# Designing a nanobody against a Listeria HTH crp-type domain-containing protein

The target is an HTH crp-type domain-containing protein from Listeria.

Target sequence: MEYLDYYRILKKDKFIENMVRQELTGKKRHFQKGDRMPLEKDRILLIDRGALILCNESTFLRCFKMDDYIYAIDPQDNQIGEMALEAAEQTTLREYDAREFLNYLEQKHLLSNFFLQELGKAQKWSYRQTKRVLISAEERVISVLQELVEQFGKEIAQGIVILPKWIKIVTLAKLSGCSRNMASRSIQNLKDKDIITQENMPWQINYKALANLYN

Starting nanobody, numbered sequentially along the chain: QVQLQESGGGLVQPGGSLTLSCAASGYTFSNNIVGWFRQAPGKENEGVAAINALSGATTYADSVKGRFTISRDNAKDTVYLRMNSLKPEDTAIYYCASFDRYSNVPGLNDYWGQGTQVTVSS

Backbone model:
Amino acid sequence: MEYLDYYRILKKDKFIENMVRQELTGKKRHFQKGDRMPLEKDRILLIDRGALILCNESTFLRCFKMDDYIYAIDPQDNQIGEMALEAAEQTTLREYDAREFLNYLEQKHLLSNFFLQELGKAQKWSYRQTKRVLISAEERVISVLQELVEQFGKEIAQGIVILPKWIKIVTLAKLSGCSRNMASRSIQNLKDKDIITQENMPWQINYKALANLYN
Amino acid sequence: QVQLQESGGGLVQPGGSLTLSCAASGYTFSNNIVGWFRQAPGKENEGVAAINALSGATTYADSVKGRFTISRDNAKDTVYLRMNSLKPEDTAIYYCASFDRYSNVPGLNDYWGQGTQVTVSS
């Protein structure tokens, strides 16, 4: 089995996520839209339903969806205490003690598989963030929208996706680090190009045309 | 007190090479994204290259891809921009900037150097 094929199988099958849900007891947590919790070093969260947004003060950094894990990337990073998670919609998750979670995976001989899976996600996110500091605000809005379509897009017709209703202009502005006016202009430009084909929310998005911008 | 200092600028002929350095004092690059930016006379500031000091991920503007290489030396808290196959259109003031890797917003939490001139002329 080639390394890339093995990596793809782990991501596609949600094998570790399903096993952990069935075999390891976690504390179930429920959040309403707008609820916040601190990002804690000794916890691993697994989202069962909904979405969480990693926040730093007034900025949105990263979105998490069902089957995503949330944990401190570097336990020695002093900036972790400044992070919070905001529920973008009604959200249910499981909270595990990190030591117990990792020991369980070690007993199942899956610890290295888990780290390989999560390192791949971290590298993709790191590259995306590094690229975004070099590009314009308009390009950042497009890049963020492309990411949100990848994470949350629901195909309703061939080549057309919709996004969850919580993804609005203000959400894009906060994730892109730009003014609401700049995000609004960027979205209007996409409507003028027929990449977004509906005037009201939820937007209908031609995801192939969107994917071809600035790539 | 945090300061970034660029060095290595100068006059070079087309096709030549130059290496810029960005050194930090009172600051450690290991947890941040460091970028090189340039501003040519009468033009807007543009991003050239960036490196995530922790992960080592690098990105480049299309105009310099394949010619420029960004790298780091964590022991010296220094980031380098090696510029090969220089063209007259690379003439600009080059700035080093450091960004919080958890922020994708250029702004108040950024640190910027004063710039170093690169001139590519025959």

All structures and binding outcomes here are computed predictions, not laboratory measurements.

## 1. Ile33 to Pro

Q: The binder's Ile33, in CDR1, rests against target residues Gln129, Thr130 and Val133. What does proline do here?

A: This variant is expected to be a much weaker binder than the starting design, which remains our reference. No reliable pose emerges. Proline may distort the backbone while giving up isoleucine's packing.

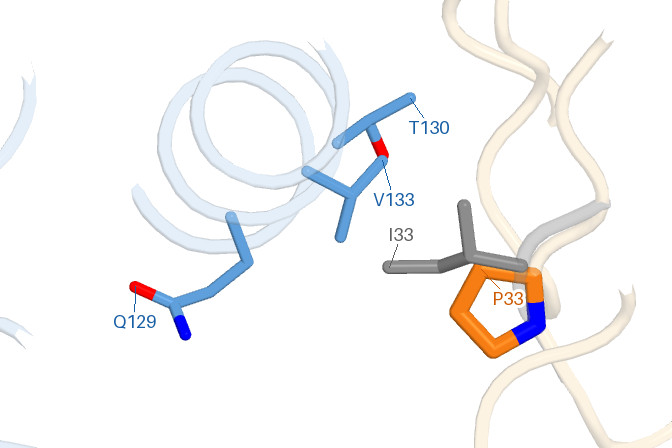
Ile33 to Pro, overlaid on the earlier pose, with the old side chain gray, the new one orange and target Gln129, Thr130 and Val133 blue. Only one of the repeated predictions is pictured each time, with dashes for its possible hydrogen bonds; the text counts only contacts that most of the models share.

## 2. Ile51 to Thr, Phe99 to Tyr, Tyr102 to Asn

Q: Binder Ile51 grazes target Thr130, while Phe99 packs against Val133. Tyr102 lies against target Leu61, Asp77, Gln79 and Met83, hydrogen bonding to Asp77. What if all three change?

A: A much weaker binder is expected, with no dependable pose. Losing Tyr102's ring is a plausible cause, but this variant cannot isolate it.

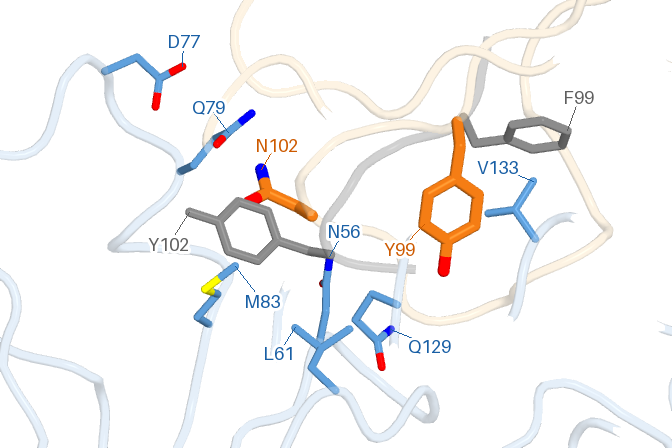
Tyr102 to Asn and Phe99 to Tyr, with target Asp77, Gln79, Met83 and Val133.

## 3. Thr59 to Trp

Q: In the binder's CDR2, Thr59 meets target Thr130, Lys131 and Leu134. How does tryptophan compare?

A: It is expected to give a weaker binder. Its placement is uncertain, but the ring may be too bulky to lie against this helix.

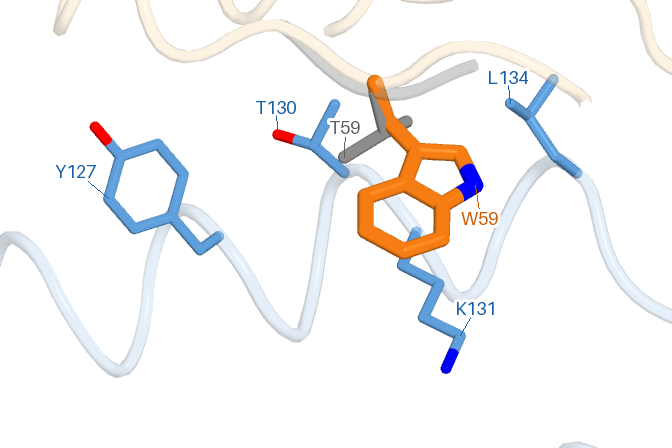
Thr59 to Trp, with target Tyr127, Thr130, Lys131 and Leu134.

## 4. Phe99 to Tyr

Q: The binder's Phe99, in CDR3, contacts target Val133. What does tyrosine do on its own?

A: The prediction is a weaker binder without a settled pose. The added hydroxyl may be costly to bury beside a nonpolar valine.

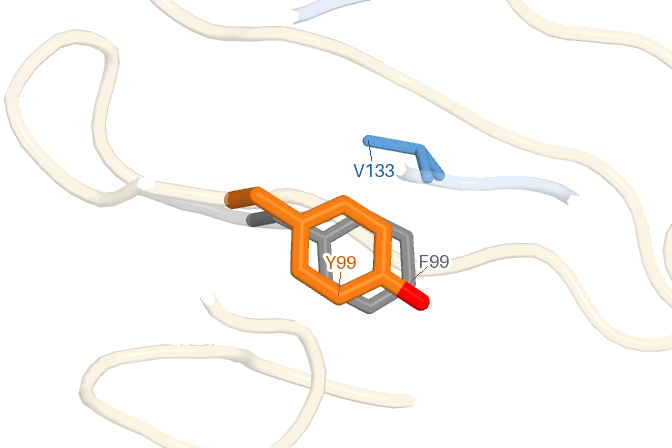
Phe99 to Tyr, with target Val133.

## 5. Asn52 to Leu, Asp100 to Tyr, Tyr102 to Ser

Q: Binder Asn52 hydrogen bonds to target Ser126, Asp100 brushes Asn56 and Gln79, and Tyr102 covers the patch around Asp77. How do these substitutions fare together?

A: The variant is expected to be a far weaker binder and cannot be placed reliably. Removing Asn52's amide and Tyr102's ring could both contribute.

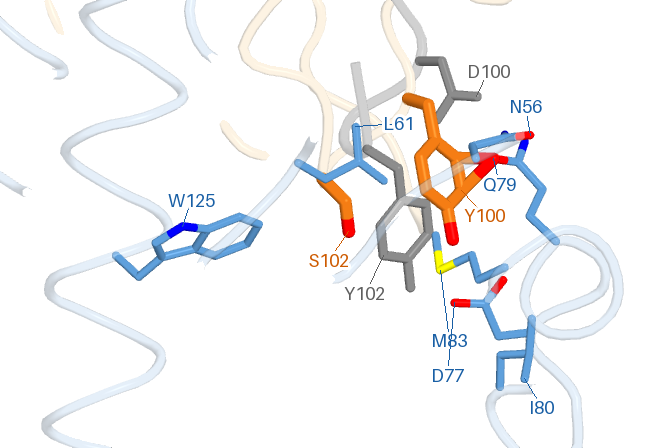
Tyr102 to Ser and Asp100 to Tyr, with target Asn56, Asp77, Gln79 and Met83.

## 6. Asn104 to Asp

Q: The binder's Asn104, in CDR3, hydrogen bonds to the backbone of target Leu175. What happens with the similarly shaped aspartate?

A: A much weaker binder is predicted, and its pose is unclear. Asparagine can donate a hydrogen bond to a backbone carbonyl, whereas negatively charged aspartate cannot, which may explain the loss.

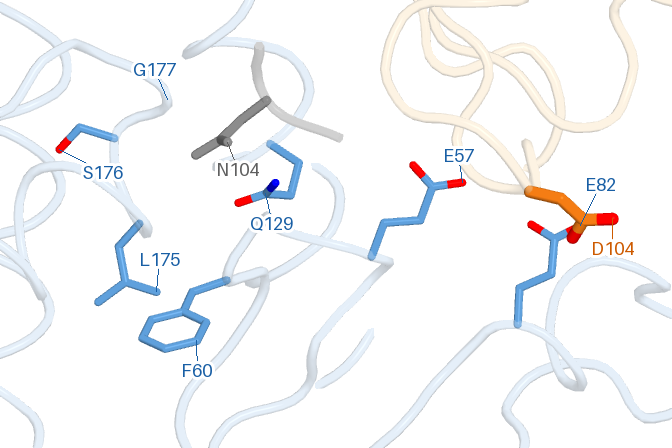
Asn104 to Asp, overlaid on the earlier pose, with target Phe60, Leu175, Ser176 and Gly177.

## 7. Asp100 to Ser, Ser103 to Asn, Pro106 to Asn

Q: These CDR3 residues only skim the target: Asp100 at Asn56 and Gln79, Ser103 at Leu61, and Pro106 at Arg140. What follows from replacing them?

A: This variant is expected to be a stronger binder and becomes the reference. Ser100 hydrogen bonds to target Gln79, Asn103 brushes target Thr59 and Leu61, and Asn106 meets Gly177. Binder Val105 also gains packing against Arg140. The new hydrogen bond may help, though no substitution is tested alone.

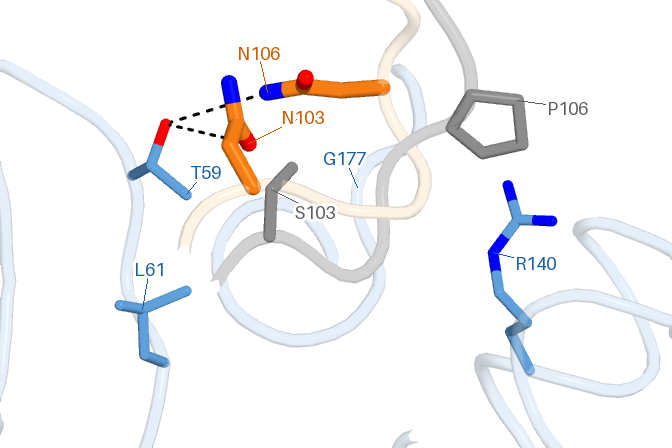
Ser103 to Asn and Pro106 to Asn, with target Thr59, Leu61, Arg140 and Gly177.

## 8. Asn106 to Pro

Q: Binder Asn106 now sits against target Gly177. What if it returns to proline?

A: A stronger binder is expected, so the reference now carries Pro106 alongside Ser100 and Asn103. Proline only grazes target Arg140 and Gly177, and binder Val105 loses its packing with Arg140. The contacts do not explain the gain; perhaps proline steadies the loop.

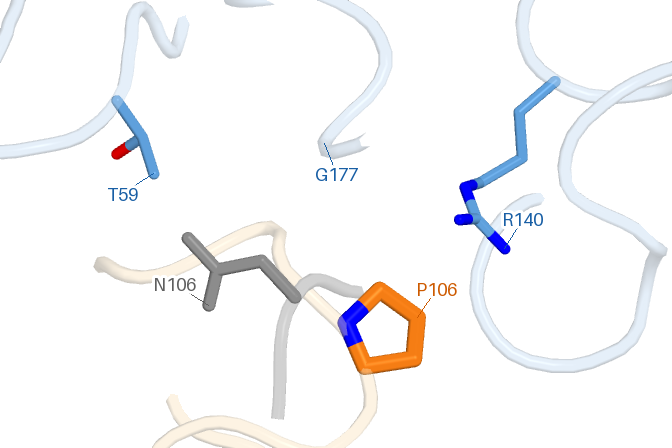
Asn106 to Pro, with target Thr59, Arg140 and Gly177.

## 9. Ala50 to Leu, Thr59 to Val, Asn104 to Tyr

Q: Binder Ala50 touches target Leu134, binder Thr59 meets Thr130, Lys131 and Leu134, and Asn104 bonds to the backbones of target Phe60 and Leu175. How do more hydrophobic replacements fare?

A: They are expected to make a much weaker binder, with no trustworthy pose. Crowding near Leu134 and loss of Asn104's hydrogen bonds are both possible reasons.

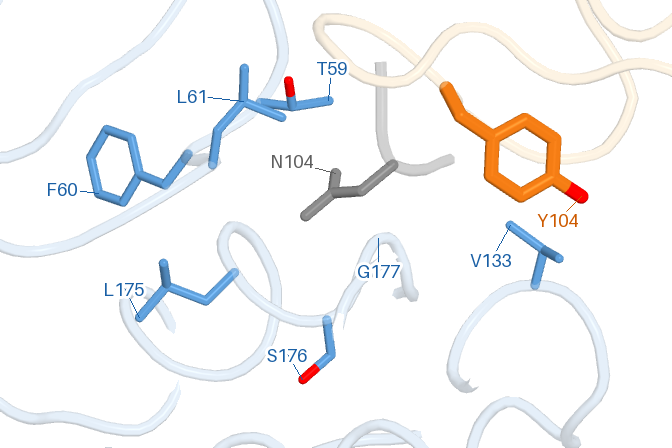
Asn104 to Tyr, overlaid on the earlier pose, with target Phe60, Val133 and Leu175.

## 10. Ser55 to Ala

Q: The binder's Ser55, in CDR2, hydrogen bonds to target Ser126. What does removing its hydroxyl do?

A: The result is expected to be a weaker binder. Alanine scarcely reaches Ser126, and binder Arg101 loses a backbone hydrogen bond to target Gln129. The hydroxyl probably helps hold CDR2 against the helix.

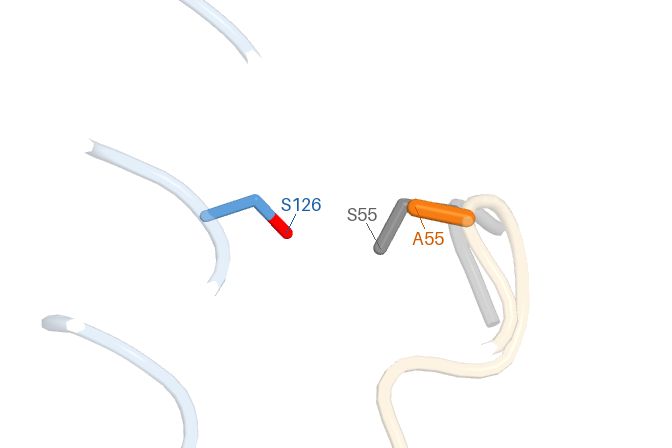
Ser55 to Ala, with target Ser126.

## 11. Asn31 to Ser, Ala50 to Val, Leu108 to Pro

Q: Binder Asn31 and Leu108 lightly touch target Asp77 and Ser58, respectively, while Ala50 sits against Leu134. What is the effect of changing all three?

A: The prediction is a far weaker binder whose position is unresolved. Valine might crowd Leu134, or proline might bend CDR3; their effects cannot be separated.

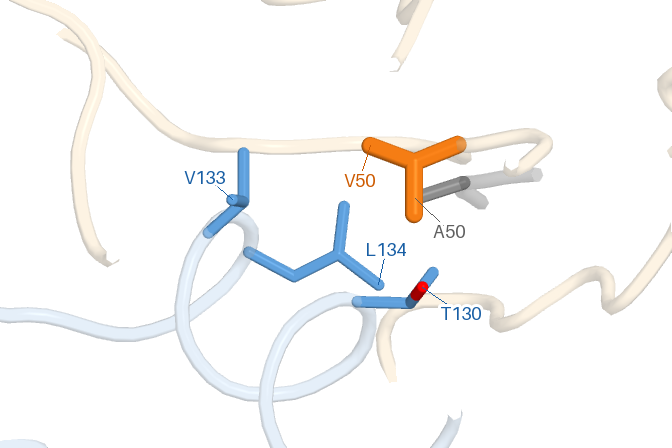
Ala50 to Val, with target Thr130, Val133 and Leu134.

## 12. Ile33 to Tyr

Q: Binder Ile33 still contacts target Gln129, Thr130 and Val133. How does an aromatic ring compare?

A: Tyrosine is expected to make a much weaker binder. No convincing pose appears, possibly because the ring is too large for the space isoleucine fills.

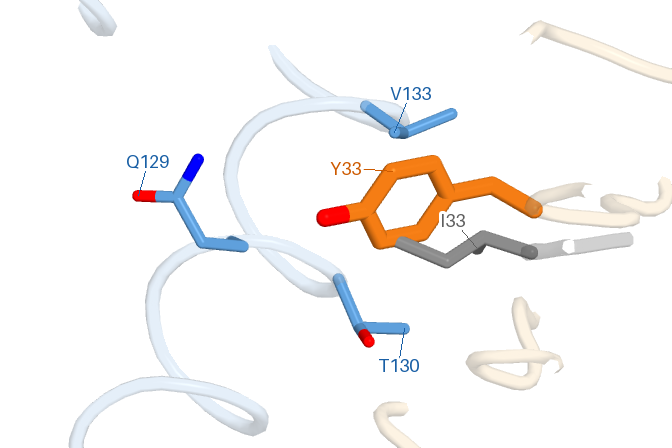
Ile33 to Tyr, with target Gln129, Thr130 and Val133.

## 13. Tyr102 to Gly

Q: Binder Tyr102 lies against target Leu61, Asp77, Gln79 and Met83, with a hydrogen bond to Asp77 and a backbone one to Asn56. What happens without its side chain?

A: A far weaker binder is expected. Glycine merely brushes target Gln129, and the bonds from binder Ser100 to Gln79 and Arg101 to Gln129 disappear. The ring likely anchors the surrounding loop.

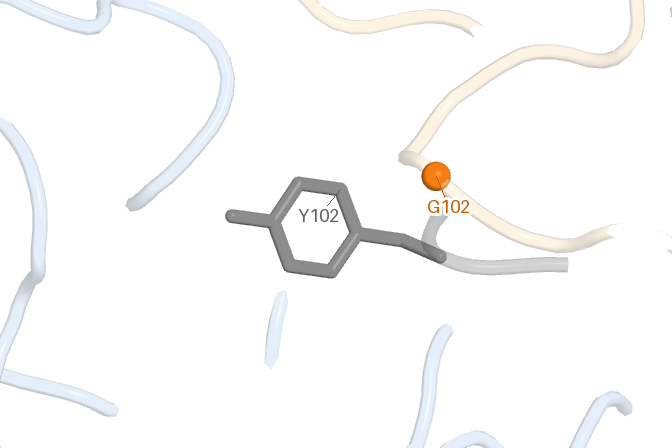
Tyr102 to Gly, with the old binder overlaid on the new pose and no target residue near enough to draw.

## 14. Ala57 to Ile

Q: The binder's Ala57, in CDR2, makes only glancing contact with target Ser126, Tyr127 and Thr130. What does isoleucine do here?

A: This variant is expected to be a stronger binder and takes over as the reference. Ile57 packs against target Gln123, Ser126 and Tyr127. Binder Thr59 trades its Leu134 contact for packing with Tyr127 and a hydrogen bond to Thr130's backbone. The larger side chain probably covers helix surface that alanine leaves open.

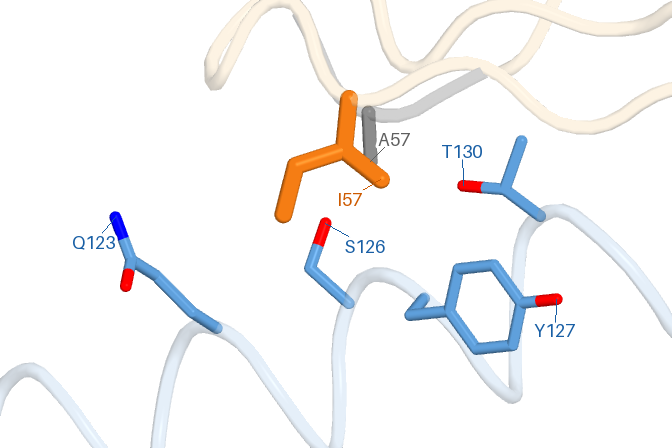
Ala57 to Ile, with target Gln123, Ser126, Tyr127 and Thr130.

## 15. Ile33 to Tyr, alongside Ile57

Q: Binder Ile33 retains its contacts with target Gln129, Thr130 and Val133. How does tyrosine fare in the new reference?

A: Again, a much weaker binder is predicted. Tyr33 touches the same residues, and binder Ala50 gains contact with Val133. However, Arg101 loses its backbone bond to target Gln129, and Tyr102 loses its packing with target Ile80. The extra bulk may nudge CDR3 out of place.

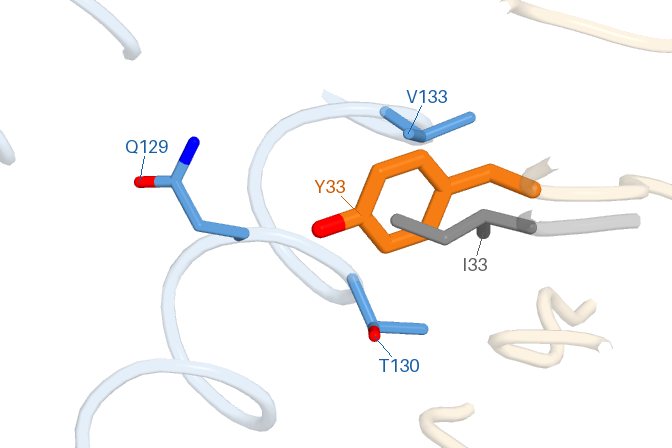
Ile33 to Tyr, with target Gln129, Thr130 and Val133.

## 16. Tyr102 to Phe

Q: Binder Tyr102 now packs against target Asp77, Gln79, Ile80 and Met83, still bonding to Asp77 and Asn56. What if only its hydroxyl goes?

A: Binding is expected to be about the same, and the reference keeps tyrosine. Phe102 loses the Asp77 hydrogen bond but keeps the backbone bond to Asn56 and contacts Leu61, Asp77, Gln79 and Met83. Binder Asn104 gains a bond to target Thr59 and Val105 meets Ser58, while Pro106 loses packing with Arg140. The ring appears to matter more than the hydroxyl.

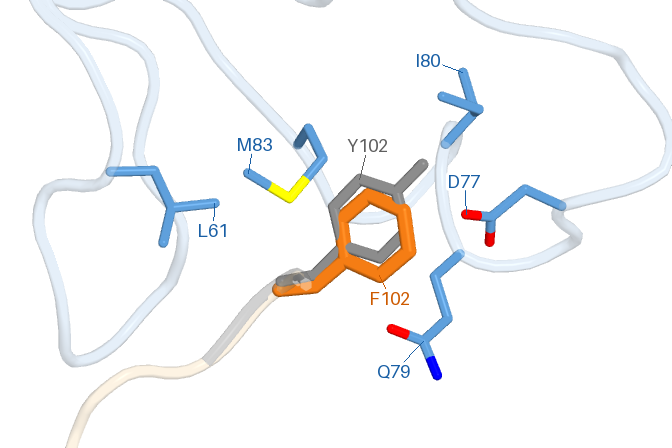
Tyr102 to Phe, with target Leu61, Asp77, Gln79, Ile80 and Met83.

## 17. Asn52 to Val

Q: The binder's Asn52, in CDR2, hydrogen bonds to target Ser126. How does valine compare?

A: It is expected to give a much weaker binder. Val52 only skims target Ser126 and Thr130. Binder Ser55 loses its bond to Ser126, Ile57 its packing there, and Arg101 its backbone bond to Gln129. Asparagine seems to position its neighbours as well as making its own bond.

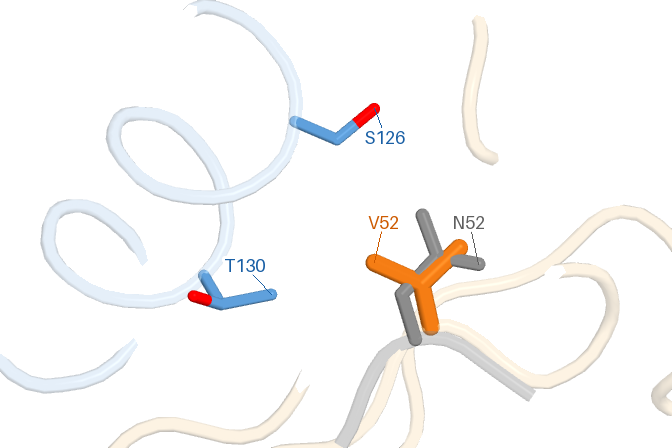
Asn52 to Val, with target Ser126 and Thr130.

## What this target wants from a binder

The best design is variant 14, carrying Ala57 to Ile, Asp100 to Ser and Ser103 to Asn. Its interface is confidently modelled, and it is expected to be a much stronger binder than the start.

Final sequence: QVQLQESGGGLVQPGGSLTLSCAASGYTFSNNIVGWFRQAPGKENEGVAAINALSGITTYADSVKGRFTISRDNAKDTVYLRMNSLKPEDTAIYYCASFSRYNNVPGLNDYWGQGTQVTVSS

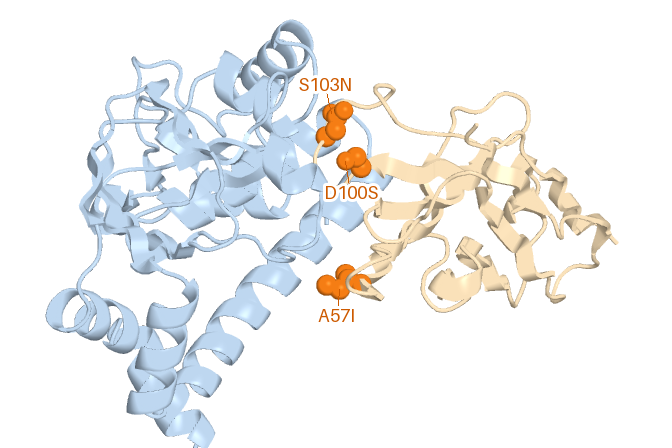
The final complex, with the target pale blue, the binder pale orange and the changed side chains as orange spheres.

Along the target helix from Gln123 to Leu134, the predictions favor well-fitted hydrophobic side chains at binder Ile33, Ile57 and Phe99, plus polar Asn52 and Ser55 to bond with Ser126. Compact Thr59 is preferred over tryptophan. Ala50 may need to stay small, though it is never changed alone.

In CDR3, they favor an aromatic ring at 102, either tyrosine or phenylalanine, against target Asp77, Gln79 and Met83. They also favor Asn104's amide facing the backbones of target Phe60 and Leu175, proline at 106, and Ser100 with Asn103 as a pair. Binder Arg101's salt bridge to Asp77 and Phe37's contact with Leu134 remain, but neither residue is varied.

The predictions argue against proline or tyrosine at binder position 33, an added hydroxyl at 99, a negative charge at 104, removing the ring at 102, and giving up either hydrogen bond to target Ser126.